# Mutations in a minibinder against a Cyclobacteriaceae polyketide cyclase/dehydrase

The target was a polyketide cyclase/dehydrase from Cyclobacteriaceae.

Target sequence: MKTHLSILLIMLKISVVNAQISSKKFNPETNLIEWPEQFNPEKSDFYVHNEIEINAAPEVVWKLLIEASDWNKWYGNIQDIQFENPQQRDLSAGTKVFWKSMGQELNNTVMQFDPNKALAWQFDEANIQGYHAWLIIPTENGCKVITDESQTGRLARLQKVFLPNKLKKQHDEWLVKLKEHAENPVSLSMSLQIPNNNHLTKTVE

Starting binder sequence: SRRERRERRERMLRLGRKIYKFLLEVLKELEENGGDPALITEVRQLIYIFREFIEEEEEKLEEEEEEEEEEE

This is the structural model for those sequences.
């Protein structure tokens, strides 16, 4: 027991020393997300920002994003997705859903659900808390998708020190896969049977 | 310099490996003695972080060694 406490204290000390660096990448003048005060990136322990341009309608992107039961068919960094309601397959307002990501077991609650515009969920585990937000912004040729995550807790501080780029890289991969499947139904059908959500011909017209 | 970056990486890797091995011993002790489930969960989370750190740094070290061999 004392040995475990000594290791945790060393890790906590290292985390505290480096905690200030993460918040310097947040730009409050340009960030479009309304952050809960608990997760304000100016004060949080770890923050990532990712964005991508997608040449598909916001509605196409939204559908892929809320169909959480199908995420692991095209994005490989989330495992064991389990809705509190076992008959539910898609995210909706107030949904409670469990998954594994980045070595963590996360119990998520959907906190914002604005169809075709904004989605956010929160998790509140003993050693890590987080708020993960998505914005879909219409553009001339489709949409711009922003995804930001802000975290608090000792594991967030340790992640910043030892894995400072991993979450950002995973979120970049998530956005690239989302783009590929929203823009190219052939790519999705090659990995899966062709589902109804691959009707790009409806969006071309 | 590239050599200084490689040497710093090697030092951090040695430290990371020591911490990782210690955490594995801590986990084994906790599991064998019926330790607090919350502490076991935290130790597993730490093990994940250091395992991933070691793997990433080992890949970069291999890349740096290959670059040095090609230049010689």
């Amino acid at each position: 027991m004392k040995t475990h406490l000594s290791i945790l204290l060393i890790m906590l000390k290292i985390s505290v020393v480096n905690a200030q660096i993460s918040s310097k990448k947040f730009n409050p003048e340009t960030n479009l997300i309304e952050w809960p005060e608990q997760f304000n990136p100016e004060k949080s322990d770890f923050y990532v920002h990712n964005e991508i341009e997608i040449n598909a309608a916001p509605e196409v992107v939204w559908k892929l994003l809320i169909e959480a039961s199908d995420w692991n068919k095209w994005y490989g960094n989330i495992q064991d997705i389990q809705f509190e309601n076992p008959q539910q397959r898609d995210l909706s307002a107030g949904t409670k859903v469990f998954w594994k990501s980045m070595g963590q077991e996360l119990n998520n609650t959907v906190m914002q659900f604005d169809p075709n515009k904004a989605l956010a969920w929160q998790f509140d585990e003993a050693n890590i808390q987080g708020y993960h937000a998505w914005l879909i912004i219409p553009t001339e040729n489709g949409c711009k998708v922003i995804t930001d995550e802000s975290q608090t807790g000792r594991l967030a501080r340790l992640q910043k020190v030892f894995l400072p780029n991993k979450l950002k890289k995973q979120h970049d991969e998530w956005l690239v896969k989302l783009k590929e499947h929203a823009e190219n139904p052939v790519s999705l059908s090659m990995s899966l049977q062709i589902p109804n959500n691959n009707h790009l011909t409806k969006t071309v017209e | 310099s590239r050599r200084e970056r490689r040497e710093r990486r090697e030092r951090m890797l040695r430290l990371g490996r020591k911490i990782y091995k210690f955490l594995l011993e801590v986990l084994k002790e906790l599991e064998e003695n019926g330790g607090d489930p919350a502490l076991i969960t935290e130790v597993r989370q730490l093990i994940y972080i250091f395992r991933e750190f070691i793997e990433e740094e080992e890949e970069k070290l291999e890349e740096e060694e290959e670059e040095e061999e090609e230049e010689e």

All structures and outcomes here are computational predictions, not assay results.

## 1. Leu30Gln, Leu39His and Ile49Phe

The variant carrying Leu30Gln, Leu39His and Ile49Phe was predicted to bind worse than the starting design. It could not be placed confidently on the target. Neither leucine had made steady contact, whereas Ile49, in the binder's second helix, had packed against target Phe162 and Leu163. A bulky ring may have crowded that patch, but the other mutations could also have contributed.

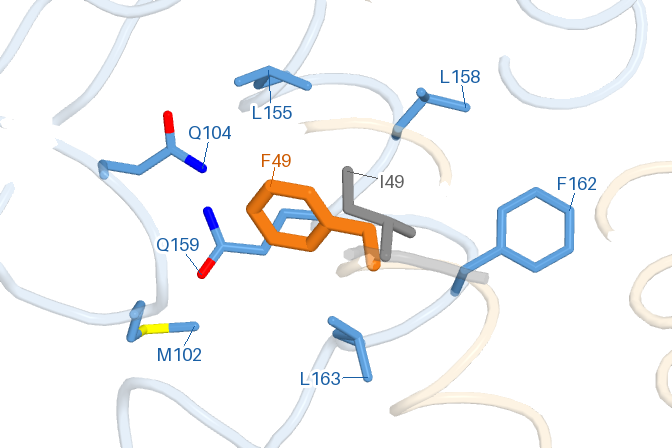
Ile49Phe near target Phe162 and Leu163, with the old side chain in gray, the new one in orange and target residues in blue. These views use one predicted model apiece and draw its polar contacts as dashes; the text goes by what most predictions agree on, which may be fewer bonds.

## 2. Phe53Tyr

In the predictions, Phe53Tyr appeared neutral, and the starting design was retained. Both side chains packed against target Phe162 from the second helix. Tyrosine preserved the aromatic ring, and its hydroxyl was apparently accommodated without benefit.

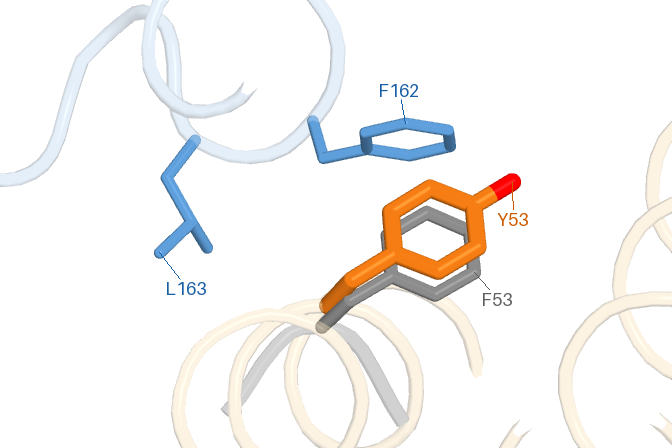
Phe53Tyr with target Phe162 and Leu163.

## 3. Phe22His, Ile49Val and Glu56Pro

Phe22His, Ile49Val and Glu56Pro together left the binder's modelled grip about as it was, and were not carried forward. In the first helix, His22 met target Ile7 where Phe22 had lacked a steady partner, and the binder's Met12 gained packing on target Phe162. The smaller Val49 kept target Leu163 but exchanged Phe162 for Leu158. Pro56 gave up only marginal contact with target Leu163 and Lys166. Gains and losses may have offset each other.

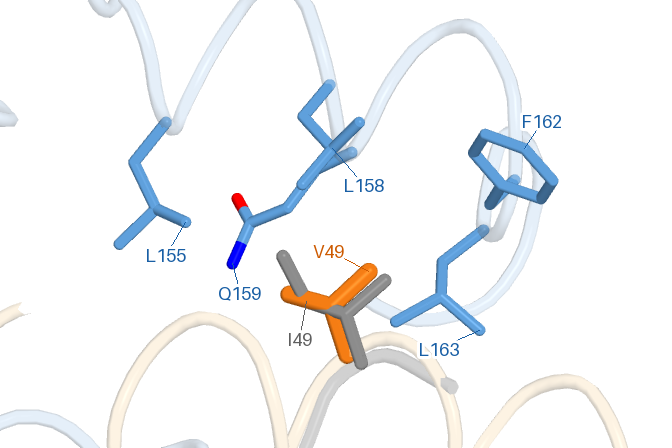
Ile49Val with target Leu158, Phe162 and Leu163.

## 4. Glu42Asp, Gln45Thr and Glu52Asp

When Glu42Asp, Gln45Thr and Glu52Asp were applied, predicted binding went down, and no reliable pose emerged. In the starting design, Glu42 and Glu52 formed salt bridges with target Arg154 and Lys166, respectively. Gln45 hydrogen-bonded to target Gln104 and Asn127 and packed on Leu155. All three replacements were shorter, so these second-helix positions may need reach as well as charge or polarity, although their effects were not separated.

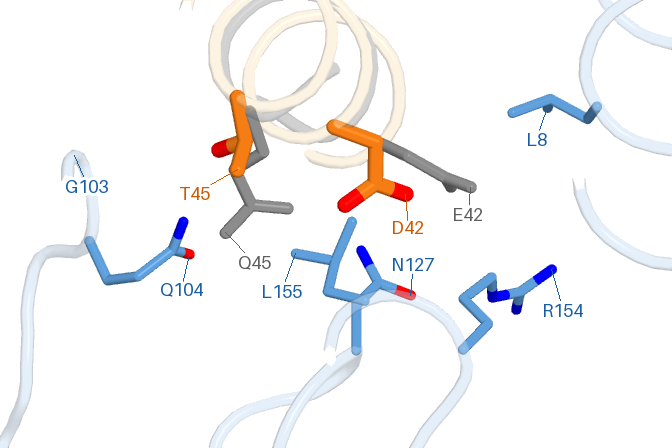
Gln45Thr and Glu42Asp, overlaid on the earlier design's pose, with target Gln104, Asn127 and Arg154.

## 5. Phe22Ser, Glu42Ser and Phe53Ile

According to the model, combining Phe22Ser, Glu42Ser and Phe53Ile decreased binding. The binder's position became uncertain. Ser42 lacked the charge that had paired with target Arg154, and Ile53 lacked the ring that had rested on target Phe162. Either change could explain the result, as could removing the bulk of Phe22, despite its lack of steady target contact.

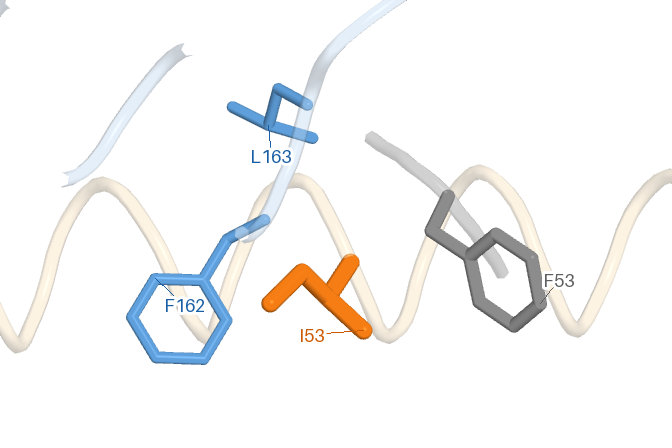
Phe53Ile with target Phe162 and Leu163.

## 6. Val26Lys

The Val26Lys variant was predicted to bind far better, and became the best design so far. Val26, in the first helix, had made no steady target contact. Lys26 hydrogen-bonded to and packed against Thr3 in the target's N-terminal helix. The pose shifted, and the binder's Ile19 met target Ile10. Lysine's length and terminal amine probably let it reach a polar partner inaccessible to valine.

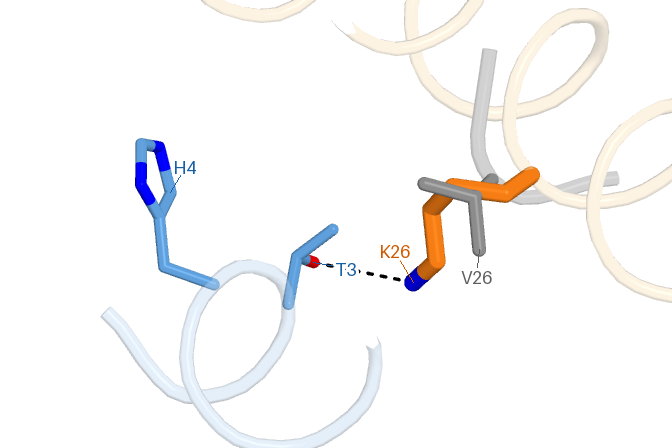
Val26Lys with target Thr3 and His4.

## 7. Tyr48Ile

Tyr48Ile appeared to compromise modelled binding severely relative to the Lys26 design. Tyr48, in the second helix, had covered the target loop at Met102 and Gly103, whereas isoleucine touched only Gly103. The binder moved, gaining contact between its Phe22 and target His4, but its Ile19 left target Ile10 and its Ile49 left target Leu163. A broad, flat ring probably suited this loop better than a compact branched chain.

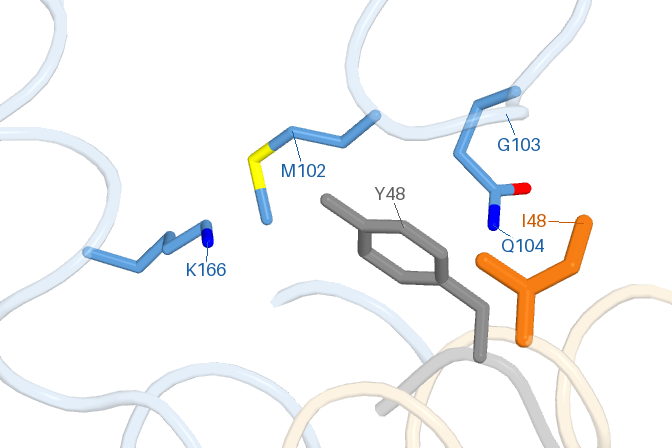
Tyr48Ile with target Met102 and Gly103.

## 8. Leu39Val, Leu46Val and Glu52Lys

The binder was altered by Leu39Val, Leu46Val and Glu52Lys, and its predicted grip loosened greatly. No dependable pose was found. In the best design so far, Leu39 grazed target His4, Leu46 packed on target Ile7, and Glu52 paired with target Lys166. Replacing that glutamate with lysine plausibly turned attraction into repulsion, but the shorter valines may have shared responsibility.

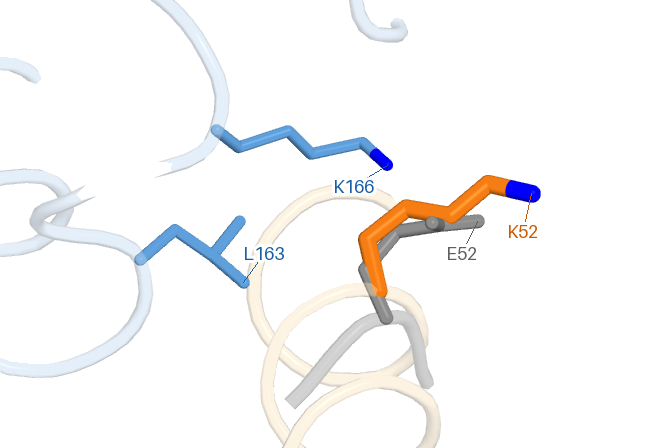
Glu52Lys, overlaid on the earlier design's pose, with target Leu163 and Lys166.

## 9. Phe50Asn

With Phe50Asn, computed binding fell steeply, and the complex could no longer be modelled with confidence. Phe50 had packed against target Phe162 from the second helix. A small polar amide was probably a poor substitute for a large nonpolar ring on this hydrophobic surface.

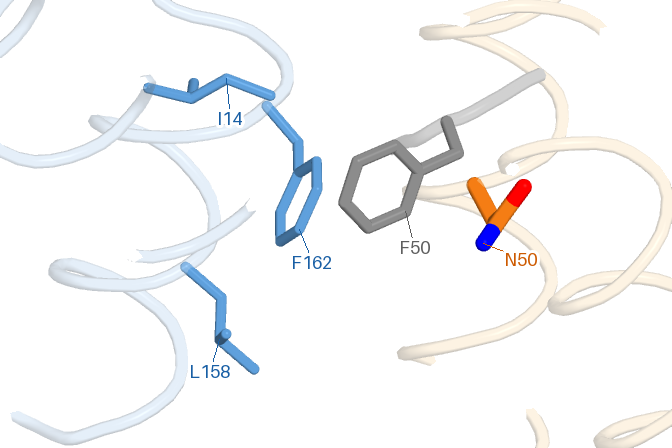
Phe50Asn with target Ile14, Leu158 and Phe162.

## 10. Phe53Met

The model indicated that Phe53Met greatly decreased binding. Phenylalanine had packed on target Phe162, while methionine only brushed Phe162 and Leu163. Since tyrosine had been tolerated, this position seemed to need an aromatic ring, with hydrophobicity alone being insufficient.

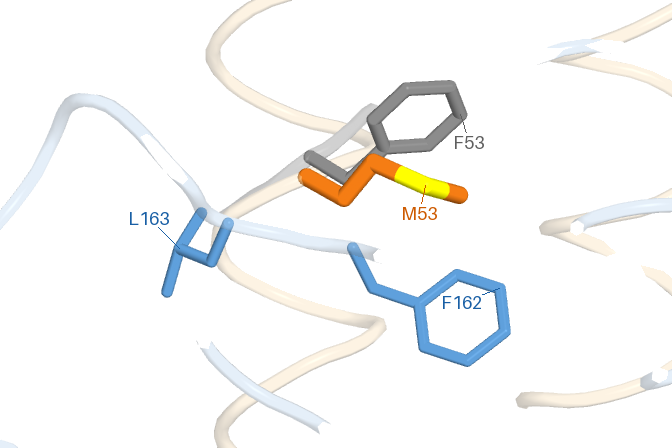
Phe53Met with target Phe162 and Leu163.

## 11. Ile49Leu

The Ile49Leu variant was predicted to bind worse than the best design so far. In that design's pose, Ile49 lay against target Leu158 and Leu163. Leu49 kept Leu158 but traded Leu163 for Phe162. The two side chains are isomers, which suggested that shape mattered. Branching next to the backbone, shared by isoleucine and the valine tolerated in design 3, may have fitted better.

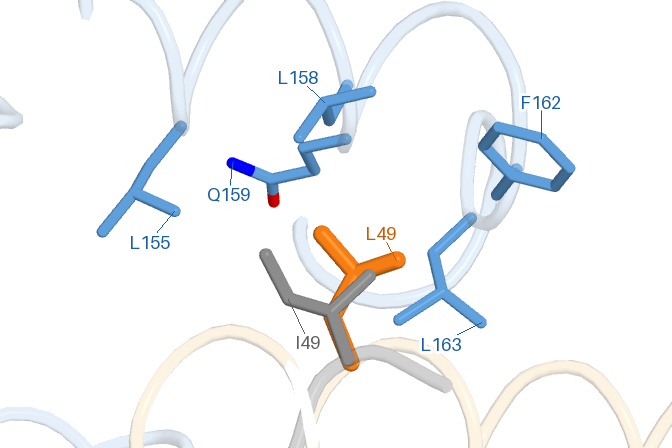
Ile49Leu with target Leu158, Phe162 and Leu163.

## 12. Lys26Glu

In the predictions, Lys26Glu appeared to weaken binding, so lysine was kept. Glutamate lost the hydrogen bond and packing with target Thr3, and the shifted pose separated the binder's Ile19 from target Ile10. This undid the contacts gained in design 6. A long polar side chain was evidently not enough, and lysine's extra reach or its hydrogen-bond-donating amine may have mattered.

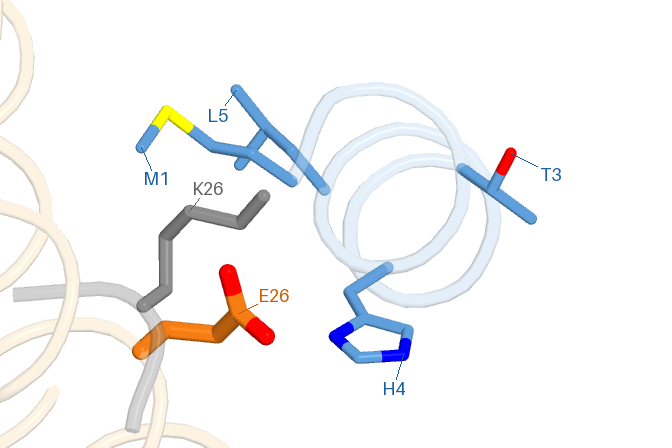
Lys26Glu with target Thr3 and His4.

## 13. Leu15Phe, Leu39Arg and Glu57Val

Leu15Phe, Leu39Arg and Glu57Val together tightened the modelled grip, and this variant became the best design so far. In the first helix, Leu15 had packed on target Ile14, whereas Phe15 joined the rings around target Phe162. Arg39, in the second helix, hydrogen-bonded to and packed on target His4, which leucine had only skimmed. Position 57 made no steady target contact before or after.

As the pose shifted, the binder's Phe50 gained target Met11 and its Ile19 lost target Ile10. Added aromatic packing and a long hydrogen-bond donor were both plausible benefits, but no mutation was tested alone.

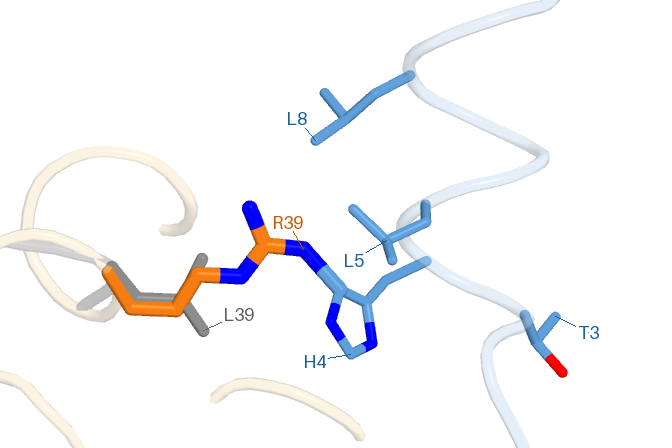
Leu39Arg with target Thr3, His4, Leu5 and Leu8.

## 14. Glu29Tyr, Ile49Val and Phe53Tyr

When Glu29Tyr, Ile49Val and Phe53Tyr were added, predicted binding stayed essentially flat, and design 13 was retained. Neither residue at position 29 engaged the target steadily. Val49 again exchanged target Phe162 for Leu158 while keeping Leu163, and Tyr53 stayed on Phe162. The binder's Phe22 lost target Thr3 and Ile7, and Arg39 lost its hydrogen bond to target His4. The contacts did not explain why these losses carried no clear cost.

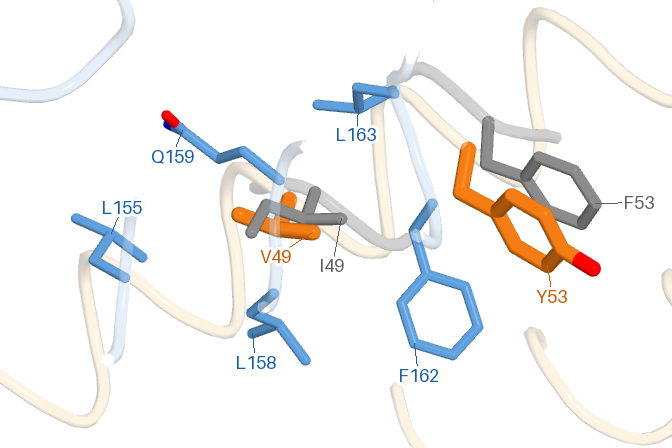
Ile49Val and Phe53Tyr with target Leu158, Phe162 and Leu163.

## 15. Gln45Val, Phe50Leu and Phe53Leu

According to the model, Gln45Val, Phe50Leu and Phe53Leu together decreased binding sharply. Val45 could not form glutamine's hydrogen bonds and kept only a packing contact with target Asn127. Leu50 left target Phe162 and merely grazed Met11 and Ile14, while Leu53 touched target Met11, Ile14, Ser15, Phe162 and Leu163.

In the altered pose, the binder's Met12 met target Ile14, and its Phe15 and Ile19 met target Ile10. However, Phe15 left target Phe162 and Phe22 left target Ile7. The new contacts apparently could not replace the lost rings and hydrogen bonds, whose separate contributions remained unknown.

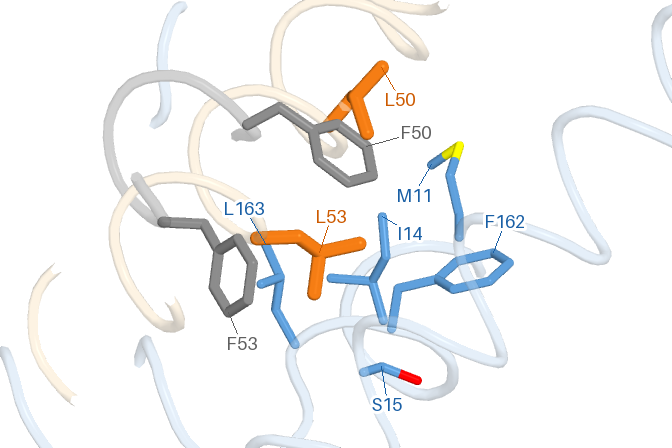
Phe53Leu and Phe50Leu with target Met11, Ile14, Phe162 and Leu163.

## Final design and the target's predicted preferences

Design 13 was the best overall, carrying Leu15Phe, Val26Lys, Leu39Arg and Glu57Val. It had a confidently modelled interface and was predicted to bind far better than the starting design.

Final binder sequence: SRRERRERRERMLRFGRKIYKFLLEKLKELEENGGDPARITEVRQLIYIFREFIEEVEEKLEEEEEEEEEEE

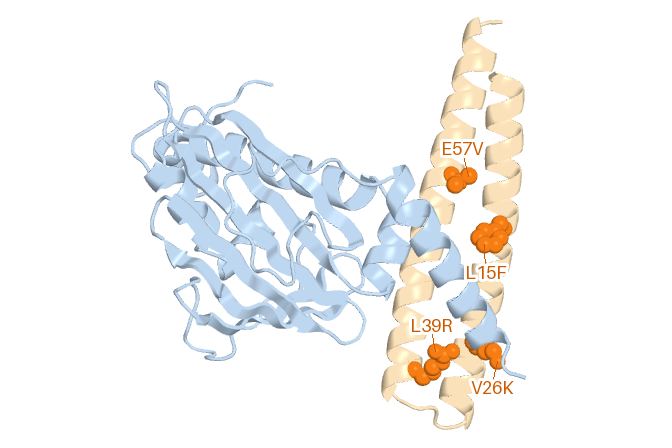
The final complex, with the target in pale blue, the binder in pale orange and side chains that differ from the start as orange spheres.

The predictions favored aromatic packing around target Phe162, with phenylalanine at binder position 50 and phenylalanine or tyrosine at 53. Phe15 joined this cluster, although its benefit was not isolated. Position 49 suited isoleucine, with valine tolerated in combinations, and Tyr48 suited the target's Met102–Gly103 loop.

Long polar side chains were favored around this core: binder Glu42 for target Arg154, Gln45 for target Gln104 and Asn127, and Glu52 for target Lys166. The evidence for these came only from combined mutations. Along the target's N-terminal helix, binder Phe22 and Leu46 supplied hydrophobic packing and Arg39 supplied a hydrogen bond. Lysine was preferred at position 26, although its contact with target Thr3 was no longer evident in the final model.

The predictions argued against replacing the rings at 48, 50 or 53 with nonaromatic side chains, and against leucine at 49 or glutamate at 26. With less certainty, they also disfavored shortening the polar residues at 42, 45 and 52, or placing a positive charge opposite target Lys166.